Our starting design is a nanobody, modelled with all three CDR loops against the N-terminal stretch of its target, a peptidase M15A C-terminal domain-containing protein. Every structure and outcome here comes from computation, not from an assay.

The target sequence is MYKYFTEEELVCRHCNEVGMNDQFMQKVDALRERLGFSFPVNSAYRCPEHPIEARKASPGAHASGRAIDIGVSHERAYRLVQGALEAGFTGIGISQKGPTRFIHIDDLEDSESRPRPHIWSY

The starting nanobody is QVQLVESGGGLVQAGGSLRLSCTASGRTDSIWNVAWFRQAPGKERDRVSAINLVRGYTWYHDSVKGRFTISRDNAKNTVYLQMNSLKPEDTAVYYCAARARGKFTGRGQYDYWGQGTQVTVSS

Co-folded model of the target and the binder:
Amino acid sequence: MYKYFTEEELVCRHCNEVGMNDQFMQKVDALRERLGFSFPVNSAYRCPEHPIEARKASPGAHASGRAIDIGVSHERAYRLVQGALEAGFTGIGISQKGPTRFIHIDDLEDSESRPRPHIWSY
Amino acid sequence: QVQLVESGGGLVQAGGSLRLSCTASGRTDSIWNVAWFRQAPGKERDRVSAINLVRGYTWYHDSVKGRFTISRDNAKNTVYLQMNSLKPEDTAVYYCAARARGKFTGRGQYDYWGQGTQVTVSS
């Protein structure tokens, strides 16, 4: 159970099923508590059949249940990146252009196909 | 504190159509996800389709894509399953199920279940 997140906002939008890693979500919940502002969930778990995941040769970050896209911008996006780095999240994706802005965070390990720690932009 | 009642089952010839209804009563504002399941004799219960009542997302099992459509009427607290181009293998008891807000029910688990309605597709 998480203080700031519901099952309904974390499920895969394709299959409507639960898949978030509990330890990962405990870290996200604690980060939300510490930062003190809303974390709108743009995307969380994606099942293997999700259109984005089904195209991949291997499961992406969201398919592991250890990634979340948080719909914040400007100052809140800046503070989220700072807080995520301090909390030990290893993947930071920046989408701060256009009308739909978010920050991706994940805690995945370094691998040949997915370097970590890593920051990227969309 | 939510009751689900299915209706609309029956006997239909292959190629025909049926519309199932799942009507919720009680604290209907406390559910966020409704799914249709089916169970044929000697088989496990399988999820056929689902709808997210908050965001509108829908899901379909591959065996029914393009033939079945899930929809809702919020004013009537009813979720529908329109079943077209029915096949003998669609014969099963169909159940509706719902997940409650504010619970962590878990993967594959549902908080409320209907009694089921029989669908029989003859060749």

Numbering runs sequentially along each chain, with no antibody scheme. The site is a short acidic helix, target Glu7 to Leu10, and the loops around it. In the nanobody's CDR1, Trp32 rests on target Glu7, Glu8 and Val11. In CDR2, Tyr57 and Trp59 cover target Arg13 to Cys15. From CDR3, Arg99 and Arg101 pair with target Glu17 and Glu8, Phe104 lies against the target's first residues, and the backbone just beyond it hydrogen-bonds to Glu7 and Glu17. Each mutant is built on the best design so far, the current lead, and compared with it.

If the binder takes on Val54Pro, in CDR2, its predicted engagement with the target is severely impaired. Valine only grazes target Glu8, yet with proline the model cannot place the nanobody reliably. Proline restricts the backbone and removes an amide hydrogen, so it may distort the loop.

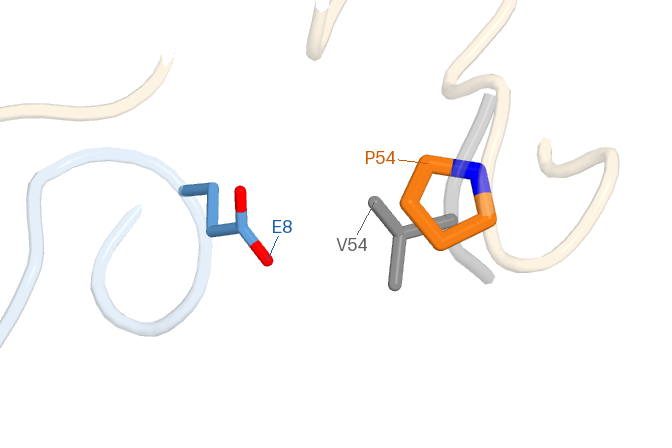
Val54Pro near target Glu8, overlaid on the earlier pose, with the old side chain gray, the new one orange and target residues blue. In every panel, a dashed line is a polar contact in that particular model; the text counts only contacts that most of the models share.

Given Ala50Tyr in CDR2 and Phe104Trp in CDR3, we would expect diminished binding. Ala50 sits at the edge of target Asn16, while Phe104 lies against Met1, Tyr2, Thr6 and Glu7. The mutant has no dependable pose. Both substitutions add bulk, and either could crowd the interface.

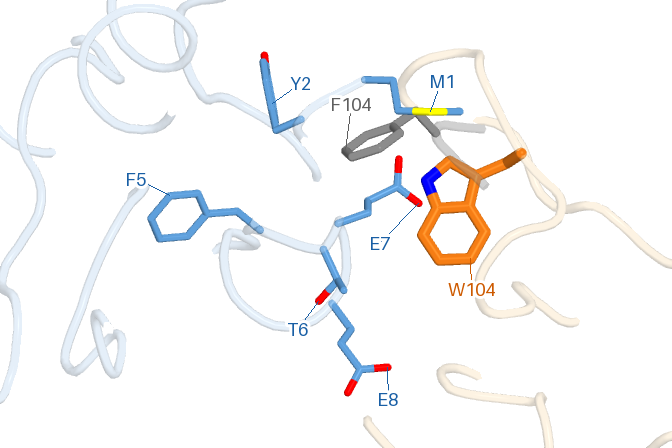
Phe104Trp overlaid on the earlier pose, with target Met1, Tyr2 and Phe5 to Glu8.

Checked in silico, Val54Thr looks like a major upgrade. Threonine has nearly the shape of valine but swaps a methyl for a hydroxyl, and the glancing contact with target Glu8 becomes a hydrogen bond. Binder Arg99 also gains a salt bridge to Glu7. A donor plausibly suits the neighboring carboxylate better than a hydrocarbon does. This mutant becomes the current lead.

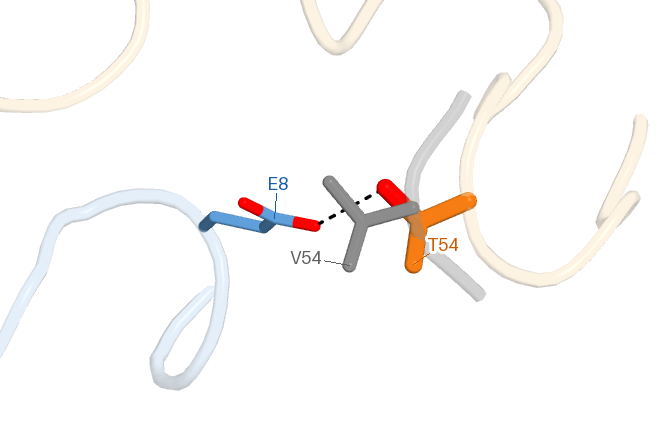
Val54Thr beside target Glu8.

Ile51Leu, in CDR2, roughly matches the current lead in predicted binding. Both isomers merely brush target Asn16, so moving the branch point seems to change little that the target sees. We keep isoleucine.

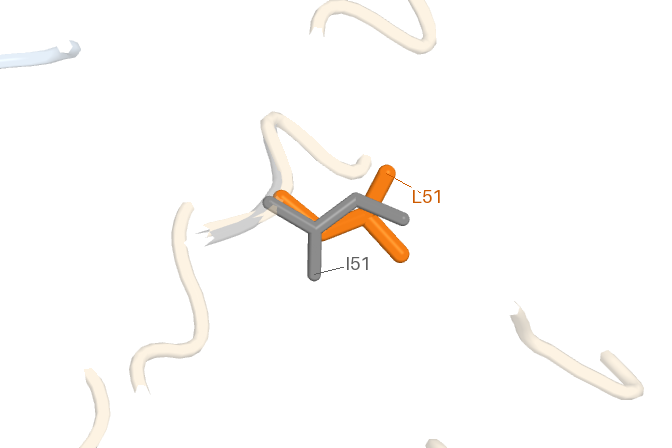
Ile51Leu, with no target residue near enough to draw.

With Ile51Pro and Thr54Ser together, engagement is predicted to weaken. Pro51 makes a backbone hydrogen bond to target Asn16, and binder Arg55 now leans on Glu9. But Ser54 loses the hydrogen bond to Glu8, and binder Arg107 stops packing against Val18. Threonine's methyl may help aim its hydroxyl, or proline may shift the loop; this pair cannot tell us which.

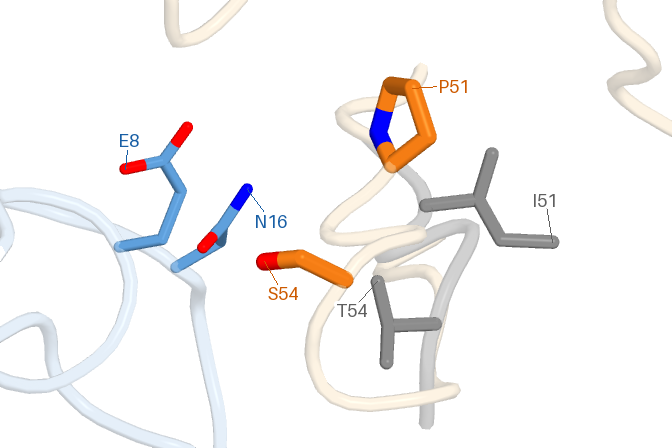
Ile51Pro and Thr54Ser with target Glu8 and Asn16.

For Phe104Thr, the model expects poorer binding. In the current lead, the ring spans target Met1, Tyr2, Phe5, Thr6, Glu7 and Leu10, whereas threonine just reaches Met1. Hydrogen bonds rearrange elsewhere, and binder Arg99 loses its bridge to Glu7. A small polar side chain probably leaves this partly hydrophobic patch uncovered.

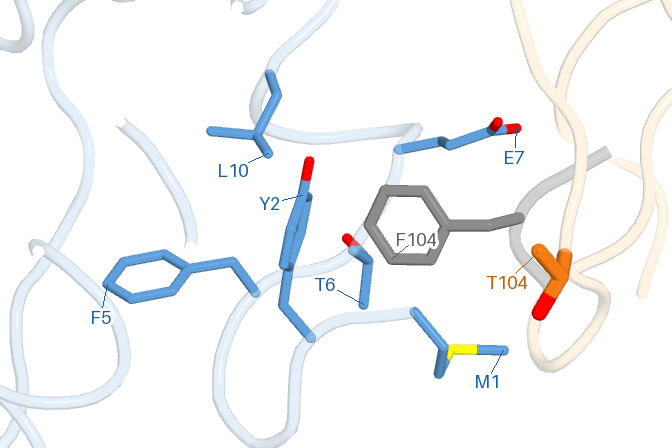
Phe104Thr with target Met1, Tyr2, Phe5, Thr6, Glu7 and Leu10.

On the computer, Gly106Leu with Arg107Phe looks like a severe downgrade. In this stretch of CDR3, the Gly106 backbone bonds to target Glu7, while Arg107 lies along Glu17 and Val18 and bonds to the Val18 backbone. The mutant finds no convincing placement. Two hydrophobic side chains may be a poor fit for this acidic surface, though we cannot apportion the loss.

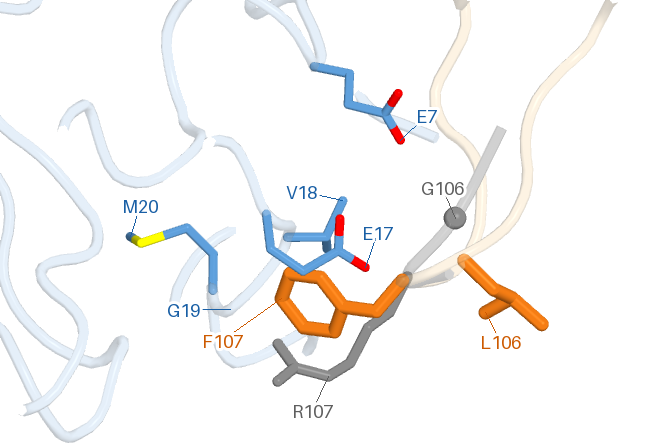
Gly106Leu and Arg107Phe overlaid on the earlier pose, with target Glu7 and Glu17 to Met20.

Gly108Ala, next along CDR3, falls far short of the current lead in the prediction. Glycine offers target Glu17 a backbone hydrogen bond, and with just one added methyl the pose becomes uncertain. The loop may need a backbone conformation that glycine adopts most easily.

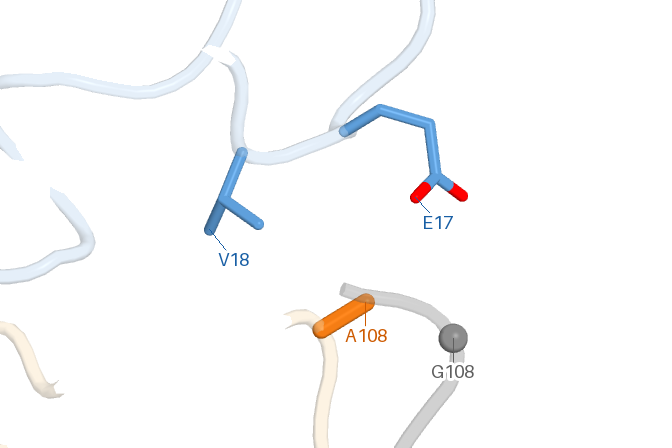
Gly108Ala with target Glu17 and Val18.

If the binder instead takes on Gly108Met, its modelled engagement is badly impaired. Methionine keeps the backbone bond to target Glu17 and packs against that residue, and framework Arg47 adds a salt bridge to it. These contacts do not explain the loss. Together with alanine, though, the result suggests that this position favors having no side chain.

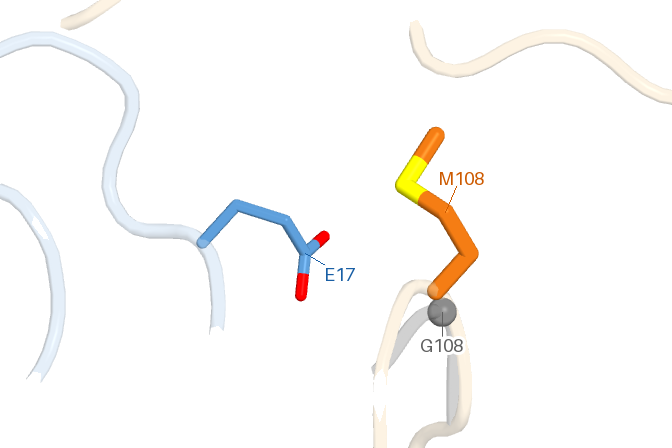
Gly108Met beside target Glu17.

Given Arg99Met, in CDR3, expected binding drops sharply. The arginine bridges target Glu7 and Glu17 and hydrogen-bonds to the Asn16 backbone. Methionine is long too, but cannot supply the charge or those bonds, and no reliable pose emerges. A cation between these acidic residues appears to anchor the interface.

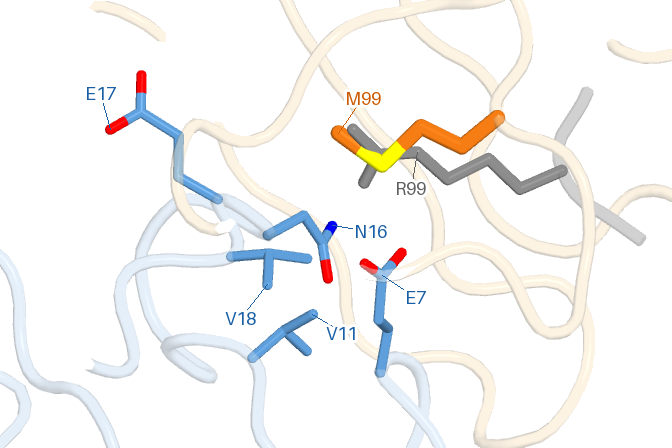
Arg99Met with target Glu7, Val11, Asn16, Glu17 and Val18.

In silico, Trp32Phe in CDR1 comes out as a large step down. Tryptophan covers target Glu7, Glu8 and Val11, while phenylalanine keeps only Glu8. New hydrogen bonds, from binder Asn52 to Asn16 and from binder Trp59 to Glu49, do not compensate. The breadth of the indole seems to matter, beyond simply being aromatic.

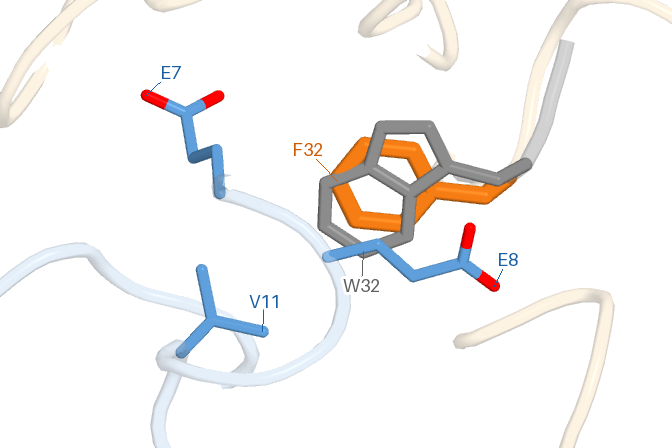
Trp32Phe with target Glu7, Glu8 and Val11.

The pair Trp59Gln and Phe104Asn is predicted to underperform the current lead by a wide margin. Trp59 rests on target His14 and Cys15, and Phe104 on the patch around Tyr2 and Phe5. With polar amides replacing both rings, the model settles on no clear arrangement. Lost packing is the likely cause, although the share due to Trp59 is unknown.

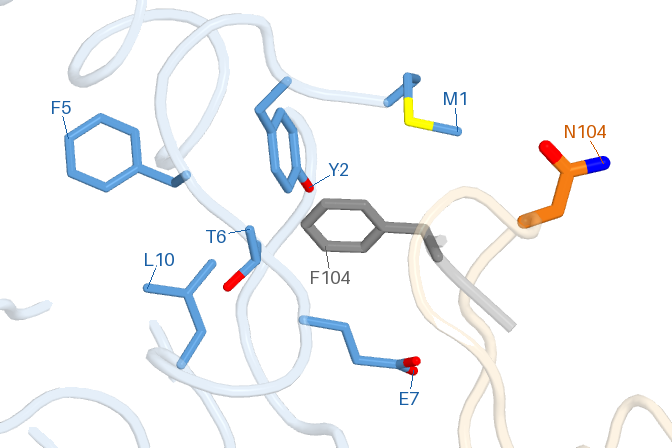
Phe104Asn overlaid on the earlier pose, with target Met1, Tyr2, Phe5, Thr6, Glu7 and Leu10.

Should the binder take on Gly106Met, predicted engagement declines. The backbone bond to target Glu7 goes, and methionine only skims Val18. Binder Thr105 and Arg107 gain hydrogen bonds to Glu7 and Tyr45, but Phe104 slips off Phe5 and Leu10, and Arg107 loses its packing on Val18. That loosening around the substitution may be the cost.

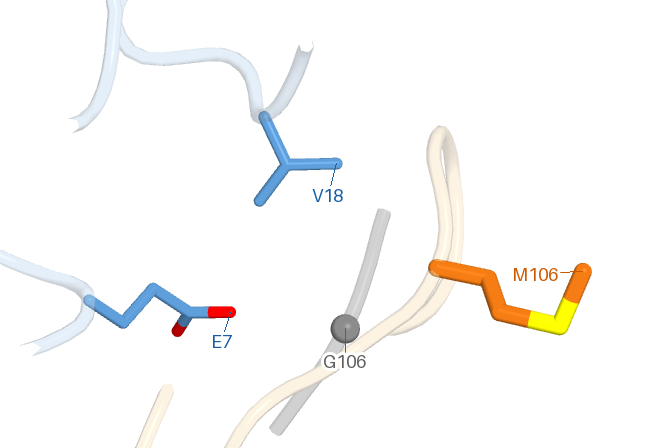
Gly106Met with target Glu7 and Val18.

With Arg55Pro, in CDR2, we expect reduced binding. Arg55 sits close to target Arg13, a like charge, and proline removes that pairing without making a lasting contact of its own. Binder Arg47, Ala50 and Asn52 gain contacts with Asn16, but Thr54 loses its bond to Glu8 and Arg99 its bridge to Glu7. Reshaping the loop probably costs more than relieving the repulsion returns.

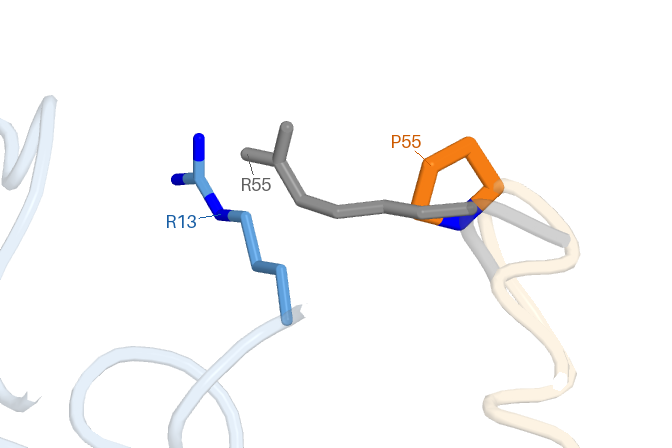
Arg55Pro near target Arg13.

Checked computationally, Tyr57Glu in CDR2 looks like an upgrade. Glutamate packs against target Arg13, as tyrosine does in the current lead, and binder Arg55 now packs there too. No salt bridge appears in this model, but a negative charge may ease the repulsion between the two arginines. We carry Glu57 forward alongside Thr54.

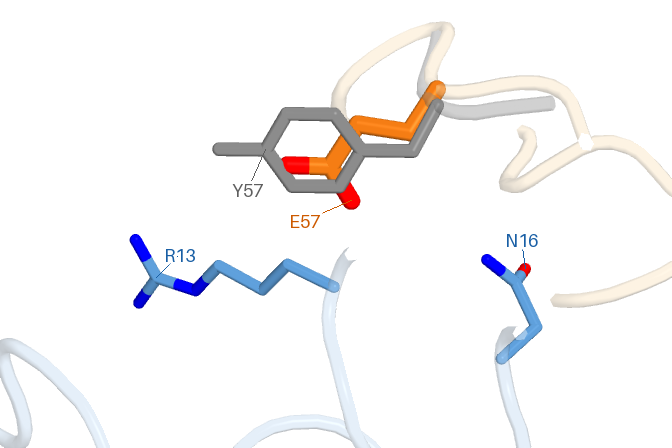
Tyr57Glu with target Arg13 and Asn16.

Ile51Leu combined with Asn52His, both in CDR2, is predicted to outperform the current lead. Position 51 still only brushes target Asn16. Asn52 makes slight contact with Glu8 and Asn16, whereas histidine packs on Glu8, bonds to its backbone, and uses its own backbone to bond to Asn16. Around it, binder Ala50 meets Asn16, Arg55 bonds to the Val11 backbone, and Glu57 forms a salt bridge with Arg13, although Arg99 loses its bridge to Glu7. Since Ile51Leu alone made little difference on an earlier lead, histidine is the likelier source of the gain. Both substitutions join the current lead.

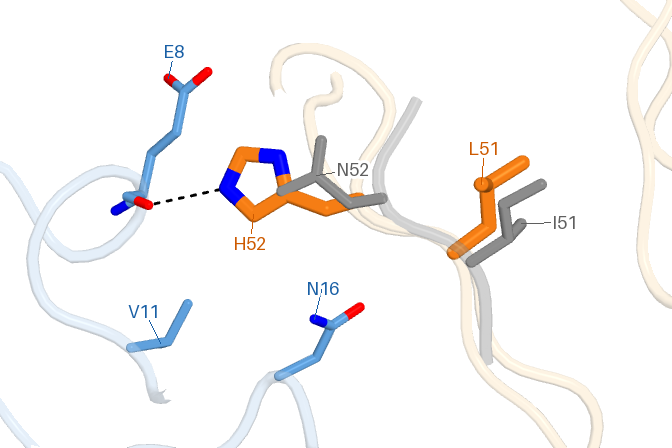
Ile51Leu and Asn52His with target Glu8, Val11 and Asn16.

If the binder takes on Gly106Tyr, its predicted engagement is about preserved. Like methionine, tyrosine gives up the backbone bond to target Glu7 and just grazes Val18, while binder Thr105 and Arg107 bond to Glu7 and Tyr45. This time Phe104 loses only Phe5, and Arg99 regains its bridge to Glu7, which may balance the trade. The lead has also changed since the methionine mutant, so the comparison is imperfect. Gly106 stays.

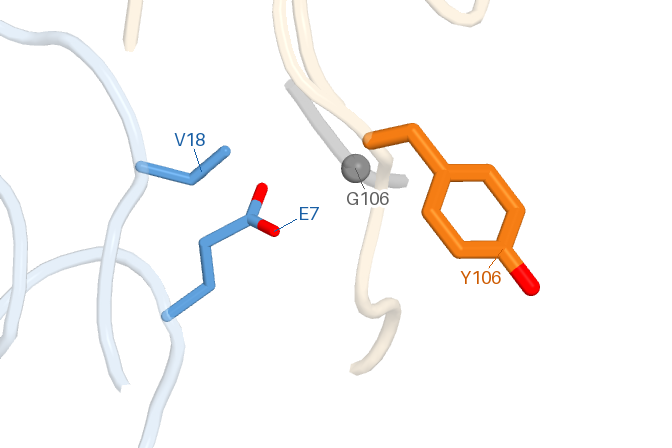
Gly106Tyr with target Glu7 and Val18.

The best design overall carries Ile51Leu, Asn52His, Val54Thr and Tyr57Glu, all in CDR2. Its interface is modelled with confidence, and its predicted binding is far better than that of the starting design.

Its sequence is QVQLVESGGGLVQAGGSLRLSCTASGRTDSIWNVAWFRQAPGKERDRVSALHLTRGETWYHDSVKGRFTISRDNAKNTVYLQMNSLKPEDTAVYYCAARARGKFTGRGQYDYWGQGTQVTVSS

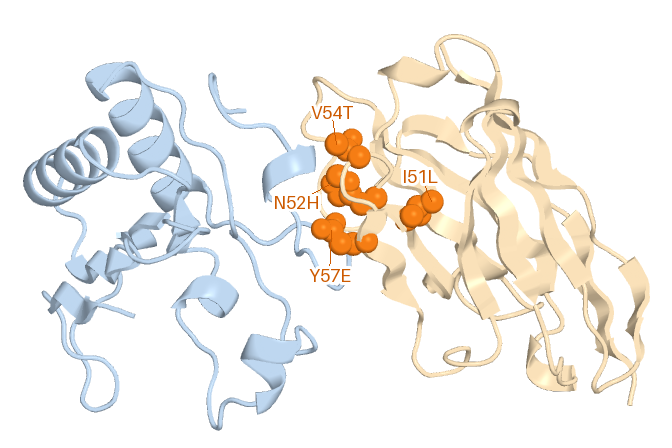
The whole final complex, with the target pale blue, the binder pale orange and the side chains that differ from the start as orange spheres.

So what does this target want? The predictions favor a binder that answers its charges locally. Arg99 pairs with target Glu17 and bonds to the Asn16 backbone, though its second bridge, to Glu7, comes and goes. Target Glu8 is served by Thr54's hydroxyl, His52's ring and the untested Arg101. Opposite target Arg13, an acid is favored at binder position 57. Like charges remain between binder Arg55 and target Arg13, and between binder Asp62 and target Glu49, but nothing here shows that removing them helps.

The predictions also favor broad aromatic cover: tryptophan at 32 across target Glu7, Glu8 and Val11, and phenylalanine at 104 over the N-terminal patch. Trp59 and Arg107 look worth keeping, though each was changed only in a pair. Position 108 favors glycine, while 106 can accept tyrosine without gain, and 51 takes isoleucine or leucine. What the models disfavor is shrinking the aromatic residues, neutralizing Arg99, adding a side chain at 108, and putting proline into CDR2, where every mutant containing one loses predicted binding.